An exposed strand edge offers backbone hydrogen-bonding groups that need partners, while the greasy side chains beside it need shelter from water. A binder for this site faces both demands, among charged residues on a neighbouring helix. The target is a YgjP-like metallopeptidase domain-containing protein from the Patescibacteria group, and the binder is a 63-residue minibinder. All structures and binding effects here are computed, not measured.

Target sequence: MRLALYRDGRVVLTLPFFVSYRRGRTFLESKRDWIREKTKDLVSRPENILHRGSKKEYRDSRKSARQLIEERLKYFQQFYAVTWKRVSIRNQKTRWGSCSRTGSLSFNYRLLLLPPHLRDYIVVHEMCHLKELNHSRRFWALVAKTFPDYKELRRELKPL

Starting binder: MSEEEKKIKFRVFLRAEKGGRQFLLASYYVDENGKILEAEKKKLPYPFPNPEDLVKKIAEIVQ

Here is the predicted structure of the unmutated complex.
Amino acid sequence: MRLALYRDGRVVLTLPFFVSYRRGRTFLESKRDWIREKTKDLVSRPENILHRGSKKEYRDSRKSARQLIEERLKYFQQFYAVTWKRVSIRNQKTRWGSCSRTGSLSFNYRLLLLPPHLRDYIVVHEMCHLKELNHSRRFWALVAKTFPDYKELRRELKPL
Amino acid sequence: MSEEEKKIKFRVFLRAEKGGRQFLLASYYVDENGKILEAEKKKLPYPFPNPEDLVKKIAEIVQ
Repeated sequence: MRLALYRDGRVVLTLPFFVSYRRGRTFLESKRDWIREKTKDLVSRPENILHRGSKKEYRDSRKSARQLIEERLKYFQQFYAVTWKRVSIRNQKTRWGSCSRTGSLSFNYRLLLLPPHLRDYIVVHEMCHLKELNHSRRFWALVAKTFPDYKELRRELKPL
Repeated sequence: MSEEEKKIKFRVFLRAEKGGRQFLLASYYVDENGKILEAEKKKLPYPFPNPEDLVKKIAEIVQ
């Protein structure tokens, strides 16, 4: 019998053919401390949040996500003096947000599931693209006005 | 019923192995309270009663 844990929040139990429930249970008990240690931080990781969810969760959360993100955009607008054409709420598993060359902003509905400081960082990151499309020194200087620790925040948001 | 009770903590996959081949038996979503949500079950290649009981054990341990 094997038990594997992945950083994306998958737990895989592999059983021999015809293994009894009792033998499976005994194996899991023998691994109790290992399971507890390896799982205690998994759910909080941002990369695990991107790989979760459903179409139903997306549909049910779009309005709340839009309201929160537009509130944060309005708040940070005071400091960056930018305008945008539209805000779209997406269900993508590969990115948190984007900014088009025409000034359209897109955000993942899963921003609702992030800690506030990471959520605000993503909002500011996309707002800064309204002034600087590329990840230049000028772009990062804009982000650093709000988040001088942006390098740490980027590391917390990296997928596996 | 609370919407917070549906936050997913992890996903559990149960596989069987025979002759180096692996067969997915079932997969389960487990929330932050350890409640087993939504399950995907396959036609099992052999009788395995209540595969979710092992998932319940995993959820109990991580509580």

At the start, the binder's first strand pairs with the target strand running from G9 to L15, and the binder's helix lies against target Y21, L28 and I35. Every swap is in the binder, and each mutant is made from and compared with the baseline, the best design so far.

With K9->E/F13->H/F23->L/E60->N in place, predicted binding falls sharply. No reliable docking emerges, so only the old contacts offer clues. Binder F13 covered target R10 and V12, and binder F23 touched target F17. Histidine is more polar and leucine smaller, so either could weaken that cover.

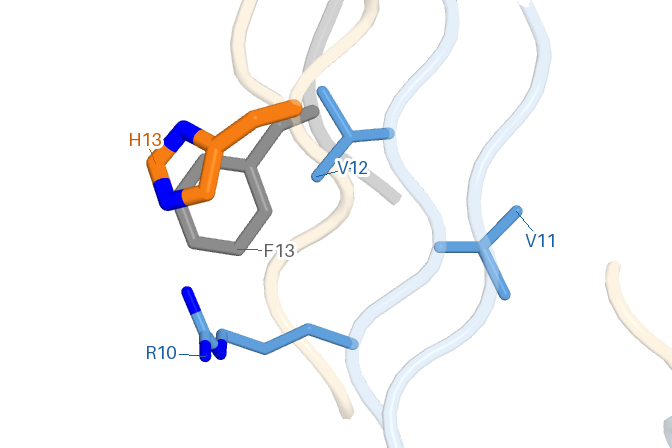
F13->H laid onto the earlier pose, with the old side chain gray, the new one orange and target R10, V11 and V12 blue. The close-ups each come from a single predicted structure, whose polar contacts are dashed; the text counts only contacts that most of the models share.

As for V12->A/E17->I/I61->L, this mutant is predicted to bind far more loosely, and its placement is uncertain. Isoleucine cannot keep binder E17's salt bridge to target R2. Leucine branches differently from binder I61 and may fit less well among target L28, R32 and I35, though the swaps cannot be separated.

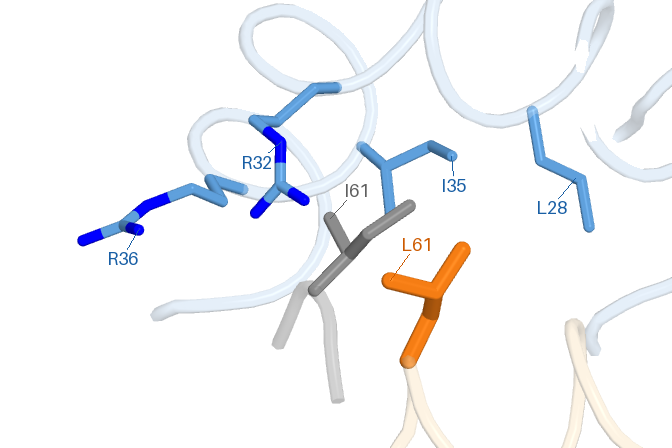
I61->L on the earlier pose, beside target L28, R32, I35 and R36.

Given K7->R/Q22->E/L54->Y, the mutant is expected to surpass the baseline in binding. In a shifted pose, binder Y54 keeps leucine's contacts with target L13, Y21 and G24, trades target R25 and L28 for L15, and hydrogen-bonds to the target's S20 backbone. Tyrosine plausibly suits a greasy patch with a polar rim. Binder E22 also gains a salt bridge to target R2, while binder R7 makes no lasting contact. All three swaps enter the baseline.

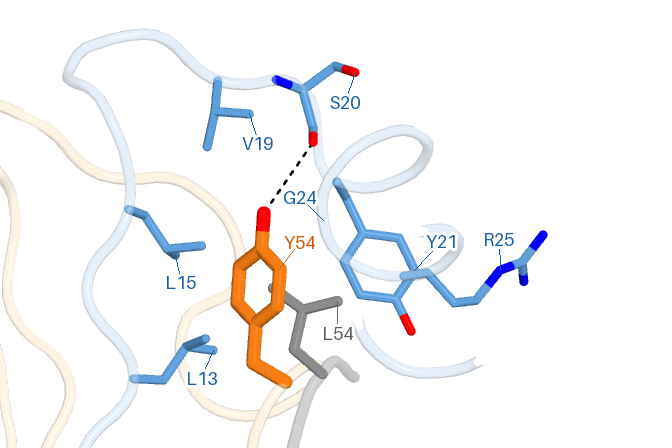
L54->Y among target L13, L15, S20, Y21 and G24.

With E38->T/D53->F in place, predicted binding stays about level. Binder position 38 stays off the interface, and binder F53 adds target R25 to the existing contact with target Y21. However, the pose shifts, costing binder Y54 its hydrogen bond and binder E60 a salt bridge to target R32. Gains and losses may cancel, and the baseline stands.

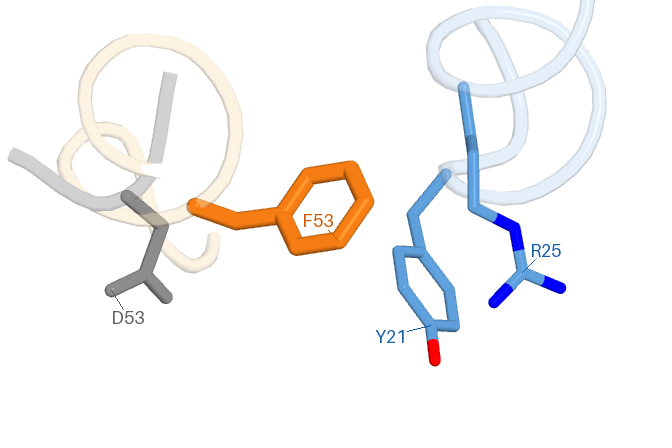
D53->F beside target Y21 and R25.

For K9->I/L14->M/D53->S/K57->P, the prediction is looser binding. The binder docks differently: its S53 leaves target Y21, and its P57 meets target Y6, whereas lysine lay along target R25, L28 and E29. Proline lacks the backbone NH that a helix relies on, making it a likely culprit.

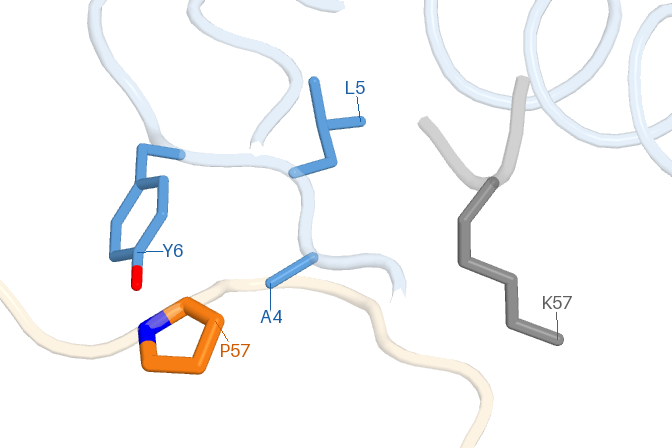
K57->P near target A4, L5 and Y6, with the old binder laid onto the new pose.

Given F13->E/A16->W/Y54->W/K57->R, the mutant is expected to fall far short of the baseline, with no dependable pose. Glutamate puts a charge where binder F13 covered target V12, and the tryptophans may crowd the binder's strand and helix contacts. Any of these could contribute.

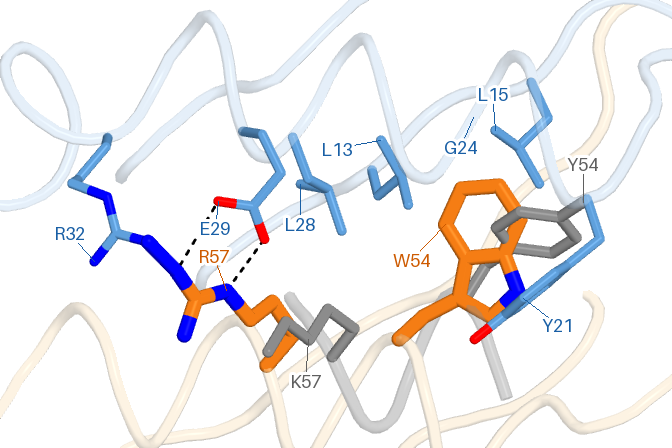
Y54->W and K57->R with target L13, L15, Y21, L28, E29 and R32.

With F10->S/R15->L/E32->S/Y54->P in place, predicted binding drops steeply, and the model cannot settle on a complex. The swaps remove binder F10's ring from target G9 and V11, shorten the side chain lying over target V12 and T14, and replace binder Y54 with a helix breaker.

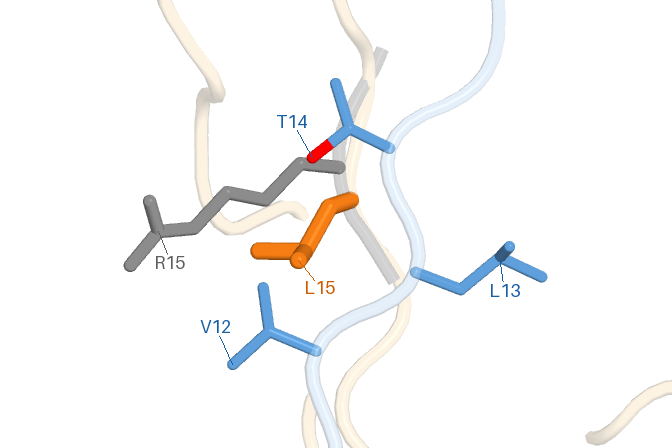
R15->L on the earlier pose, opposite target V12, L13 and T14.

In the case of V12->Y/I61->D, much looser binding is predicted, again without a trustworthy pose. Binder V12 only grazed target V11, and tyrosine may not fit there. Aspartate replaces the isoleucine nestled against target L28 and I35, where stripping water from a charge would probably be costly.

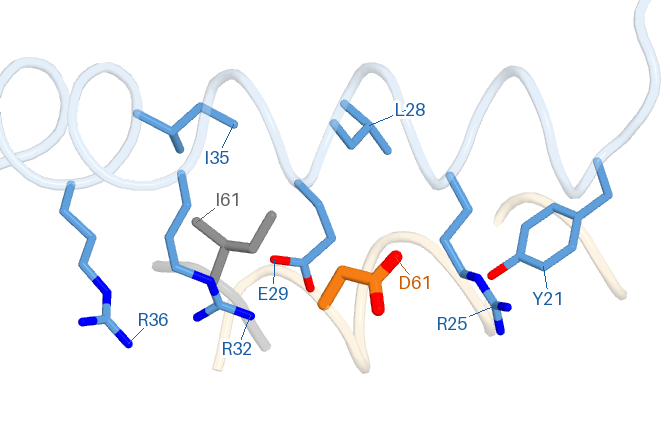
I61->D on the earlier pose, near target L28, R32, I35 and R36.

Given K6->N/I58->F/I61->E, the mutant is expected to bind far less well than the baseline, and its docking is unresolved. Binder I58 touched target V11 and L28, where a ring may be too bulky. Binder position 61 again receives an acid, and nearby target R32 does not rescue the combination.

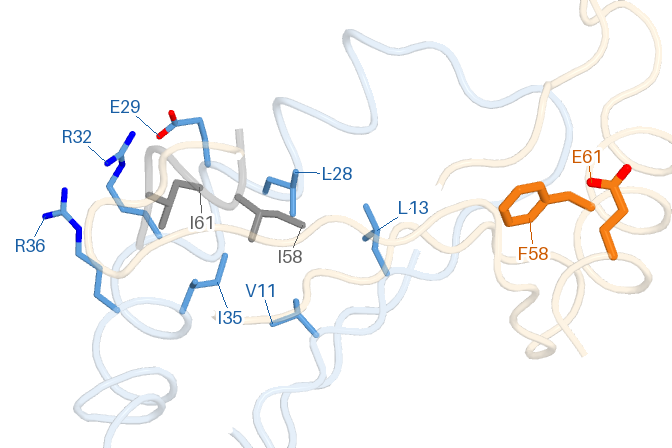
I61->E and I58->F on the earlier pose, with target V11, L28, R32 and I35.

With E3->Y/L14->M/Y54->W in place, predicted binding falls a long way. Binder W54 keeps tyrosine's packing and adds target L28, but loses the bond to target S20. Binder M14 moves from target L13 to L15, and in the shifted pose binder E17 loses its backbone bonds to target L15 and F17. Extra packing seems poor compensation for frayed strand pairing.

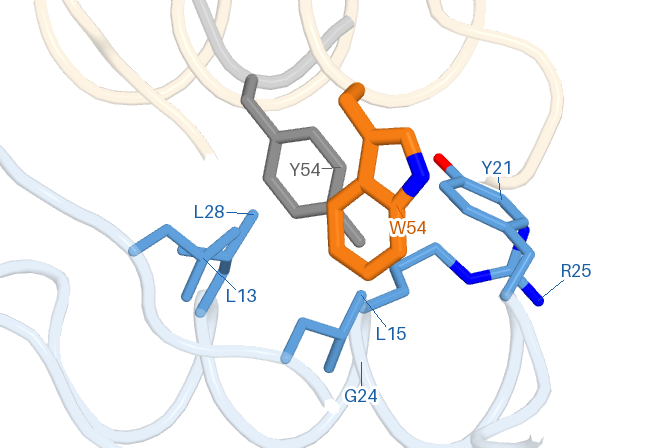
Y54->W among target L13, L15, Y21, G24 and L28, with the old binder laid onto the new pose.

Turning to K6->R/Y46->F, tighter binding is predicted. Binder R6 only brushes target R52. Binder F46 rests on target F17 as tyrosine did, and binder F48 now joins it. Dropping the hydroxyl may let these rings cluster more snugly, although neither swap is tested alone. Both are carried forward.

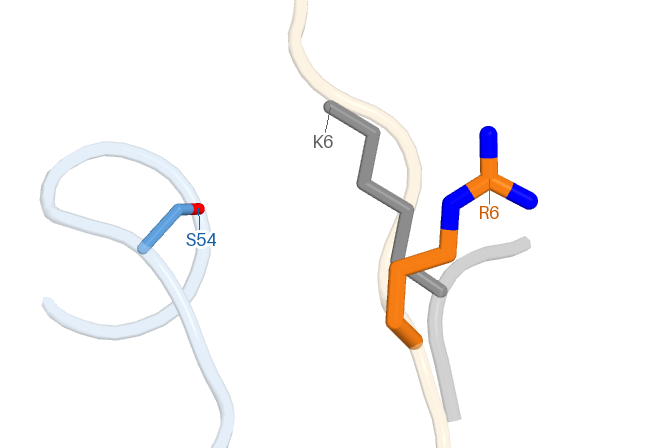
K6->R beside target S54.

Given E3->A/R7->K/I8->V, the mutant is expected to fall short of the baseline. Binder R7 had by now formed a hydrogen bond to target S44, which lysine gives up for contact with target L113. Binder V8 loses isoleucine's contact with target R52. These loop changes may matter, but the contacts do not single out a cause.

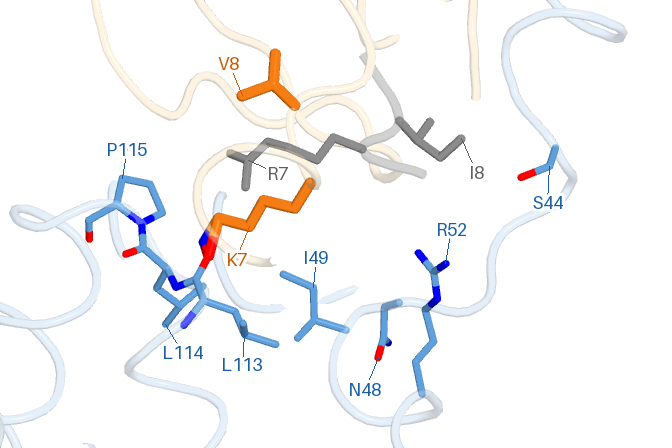
R7->K and I8->V near target S44, R52 and L113.

With K18->I/E22->F/Y54->I in place, predicted binding declines heavily. Binder positions 18 and 22 still touch target F17 and T14, respectively. Binder I54, however, reaches only target Y21, abandoning target L13, L15, G24, L28 and S20, and binder E17 loses its backbone bond to target F17. A short, branched side chain appears unable to span this patch.

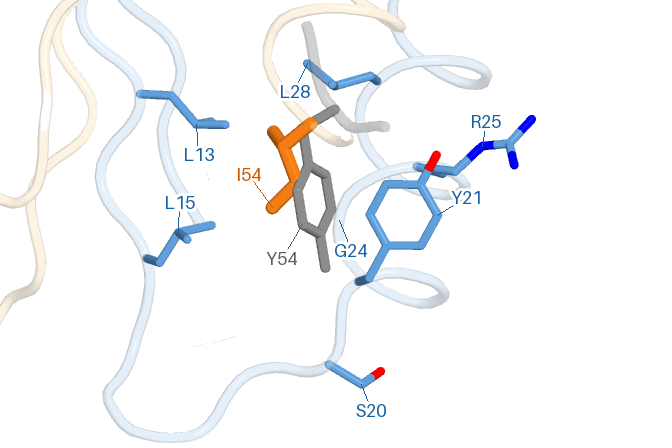
Y54->I with target L13, L15, S20, Y21, G24 and L28.

As for A16->V/V30->I/P51->I/V62->L, this mutant is predicted to bind more tightly. Binder L62 keeps valine's contact with target T39 and extends to target I35, while binder V16 stays on target F17. Binder I30 and I51 make no lasting target contact and could act through the fold. Elsewhere, binder F10, N50 and I58 pick up target T39, Y21 and L13, respectively. The four swaps share the credit and join the baseline.

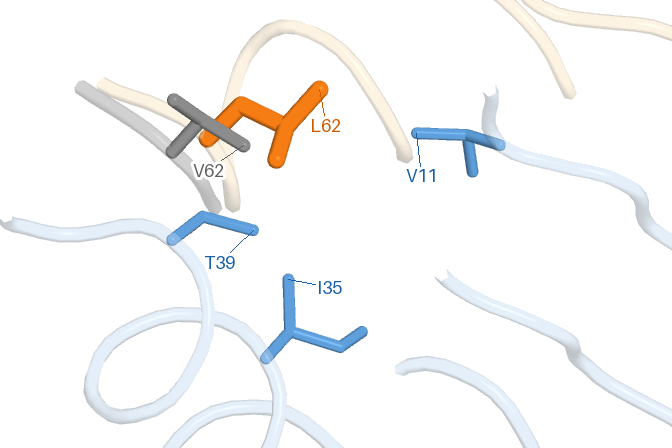
V62->L near target V11, I35 and T39, with the old binder laid onto the new pose.

Given I8->V/K35->N/K57->L, the mutant is expected to roughly equal the baseline. Binder L57 retains lysine's packing on target R25 and L28, shedding both a salt bridge to target E29 and a likely repulsion from target R32, which may offset each other. Binder V8 gains a backbone bond to target R45, while binder Y54 loses its bond to target S20. The baseline is kept.

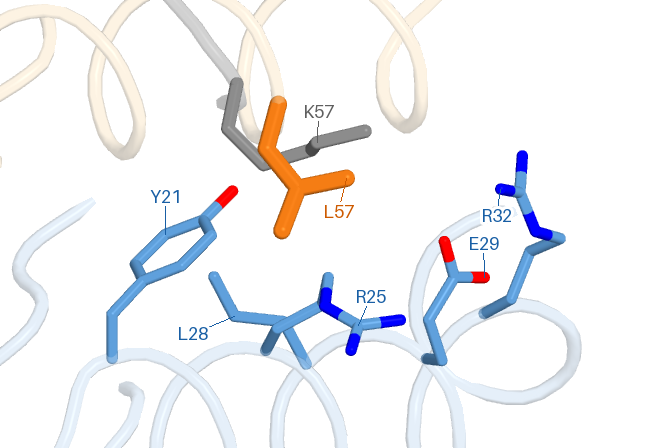
K57->L beside target R25, L28, E29 and R32.

With E5->H/I8->N/K18->S/L62->E in place, predicted binding plunges, and no convincing pose remains. Serine offers target F17 little of the hydrocarbon that binder K18 supplied, and glutamate brings a charge to the spot against target I35 and T39. Both are plausible liabilities.

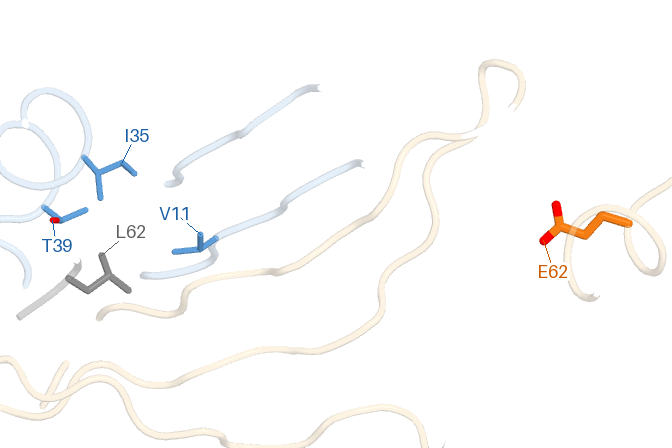
L62->E on the earlier pose, near target V11, I35 and T39.

For E17->Q/L62->R, the prediction is far looser binding. Binder Q17 keeps its backbone bonds, and binder R62 keeps leucine's contacts and even hydrogen-bonds to target T39. Yet the pose shifts, parting binder F10 from target T39 and binder E60 from target R32. Charge at binder position 62 may be unwelcome, but the contacts do not fully explain so large a loss.

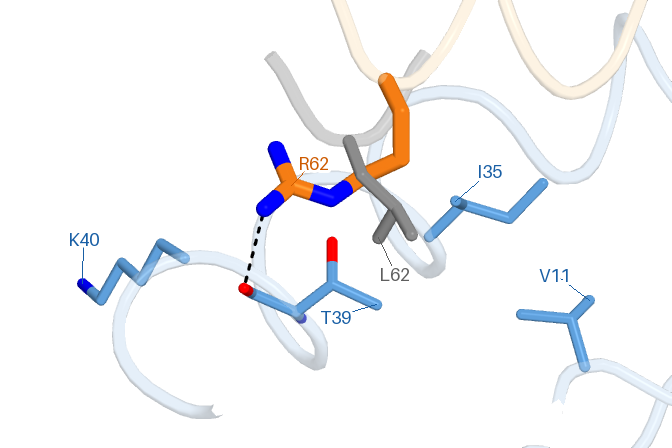
L62->R with target V11, I35, T39 and K40.

Given I8->V/L37->T, the mutant is expected to match the baseline, which stays unchanged. Binder I8 only skimmed target S44 and R45, and neither new residue holds a contact. Valine at binder position 8 thus looks tolerable, suggesting that it was not the main cause of the earlier decline with E3->A/R7->K/I8->V.

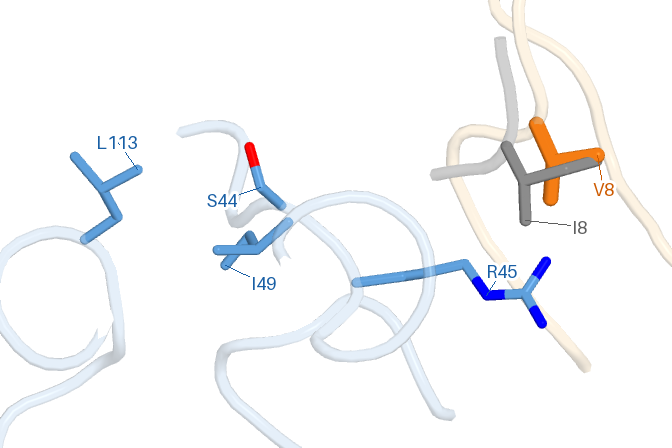
I8->V near target S44, R45, I49 and L113.

With F10->N/R11->L/K18->A/A39->R in place, predicted binding falls steeply. Binder F10 sat against target G9, T39 and L42, whereas asparagine merely grazes target G9 and V11. In the shifted pose, binder L11 lacks the backbone bond that arginine made to target G9. This end of the strand pairing probably loosens.

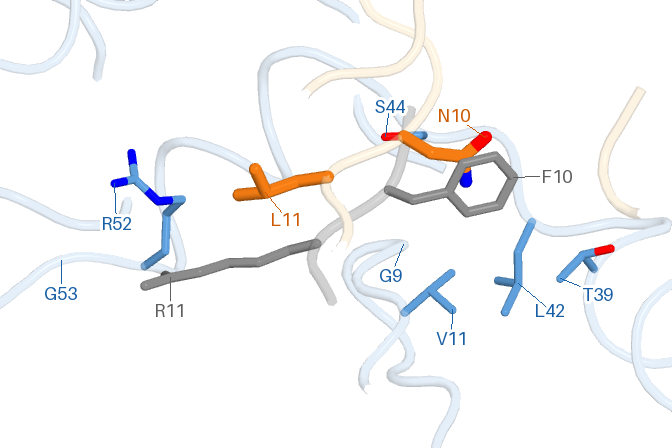
R11->L and F10->N with target G9, V11, T39 and L42.

The best design overall is the baseline reached with A16->V/V30->I/P51->I/V62->L, which also carries K7->R/Q22->E/L54->Y and K6->R/Y46->F. It is predicted to bind far better than the start, through a confidently modelled interface.

Final binder: MSEEERRIKFRVFLRVEKGGREFLLASYYIDENGKILEAEKKKLPFPFPNIEDYVKKIAEILQ

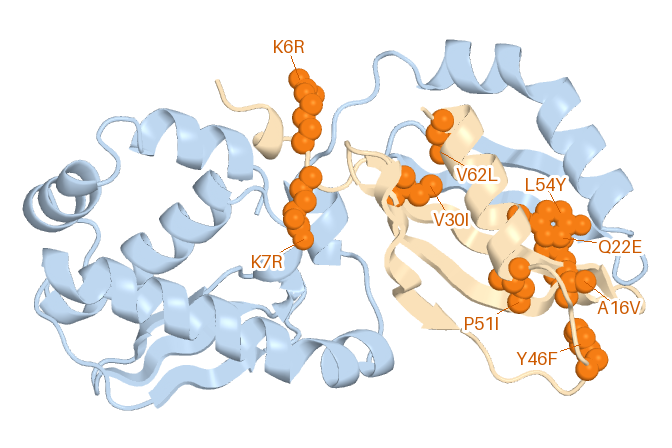
The final complex, with the target pale blue, the binder pale orange and side chains that differ from the start as orange spheres.

The predictions favor an unbroken strand pairing from binder positions 11 to 17, flanked by nonpolar cover: phenylalanine at binder 10 and 13, and at binder 46 and 48 around target F17. On the binder's helix they favor tyrosine at 54, spanning target L13, L15 and Y21, with isoleucine at 58 and 61 and leucine at 62 along the surface formed by target L28, I35 and T39. Glutamate at binder 22 complements target R2, while binder 53 and 57 accept some variety.

Since the swaps came in groups, the warnings are inferences too. The predictions argue against charges at binder 61 and 62, polar replacements for binder F10 and F13, tryptophan or isoleucine at binder 54, proline at binder 54 or 57, and any added contact that costs the strand its backbone bonds.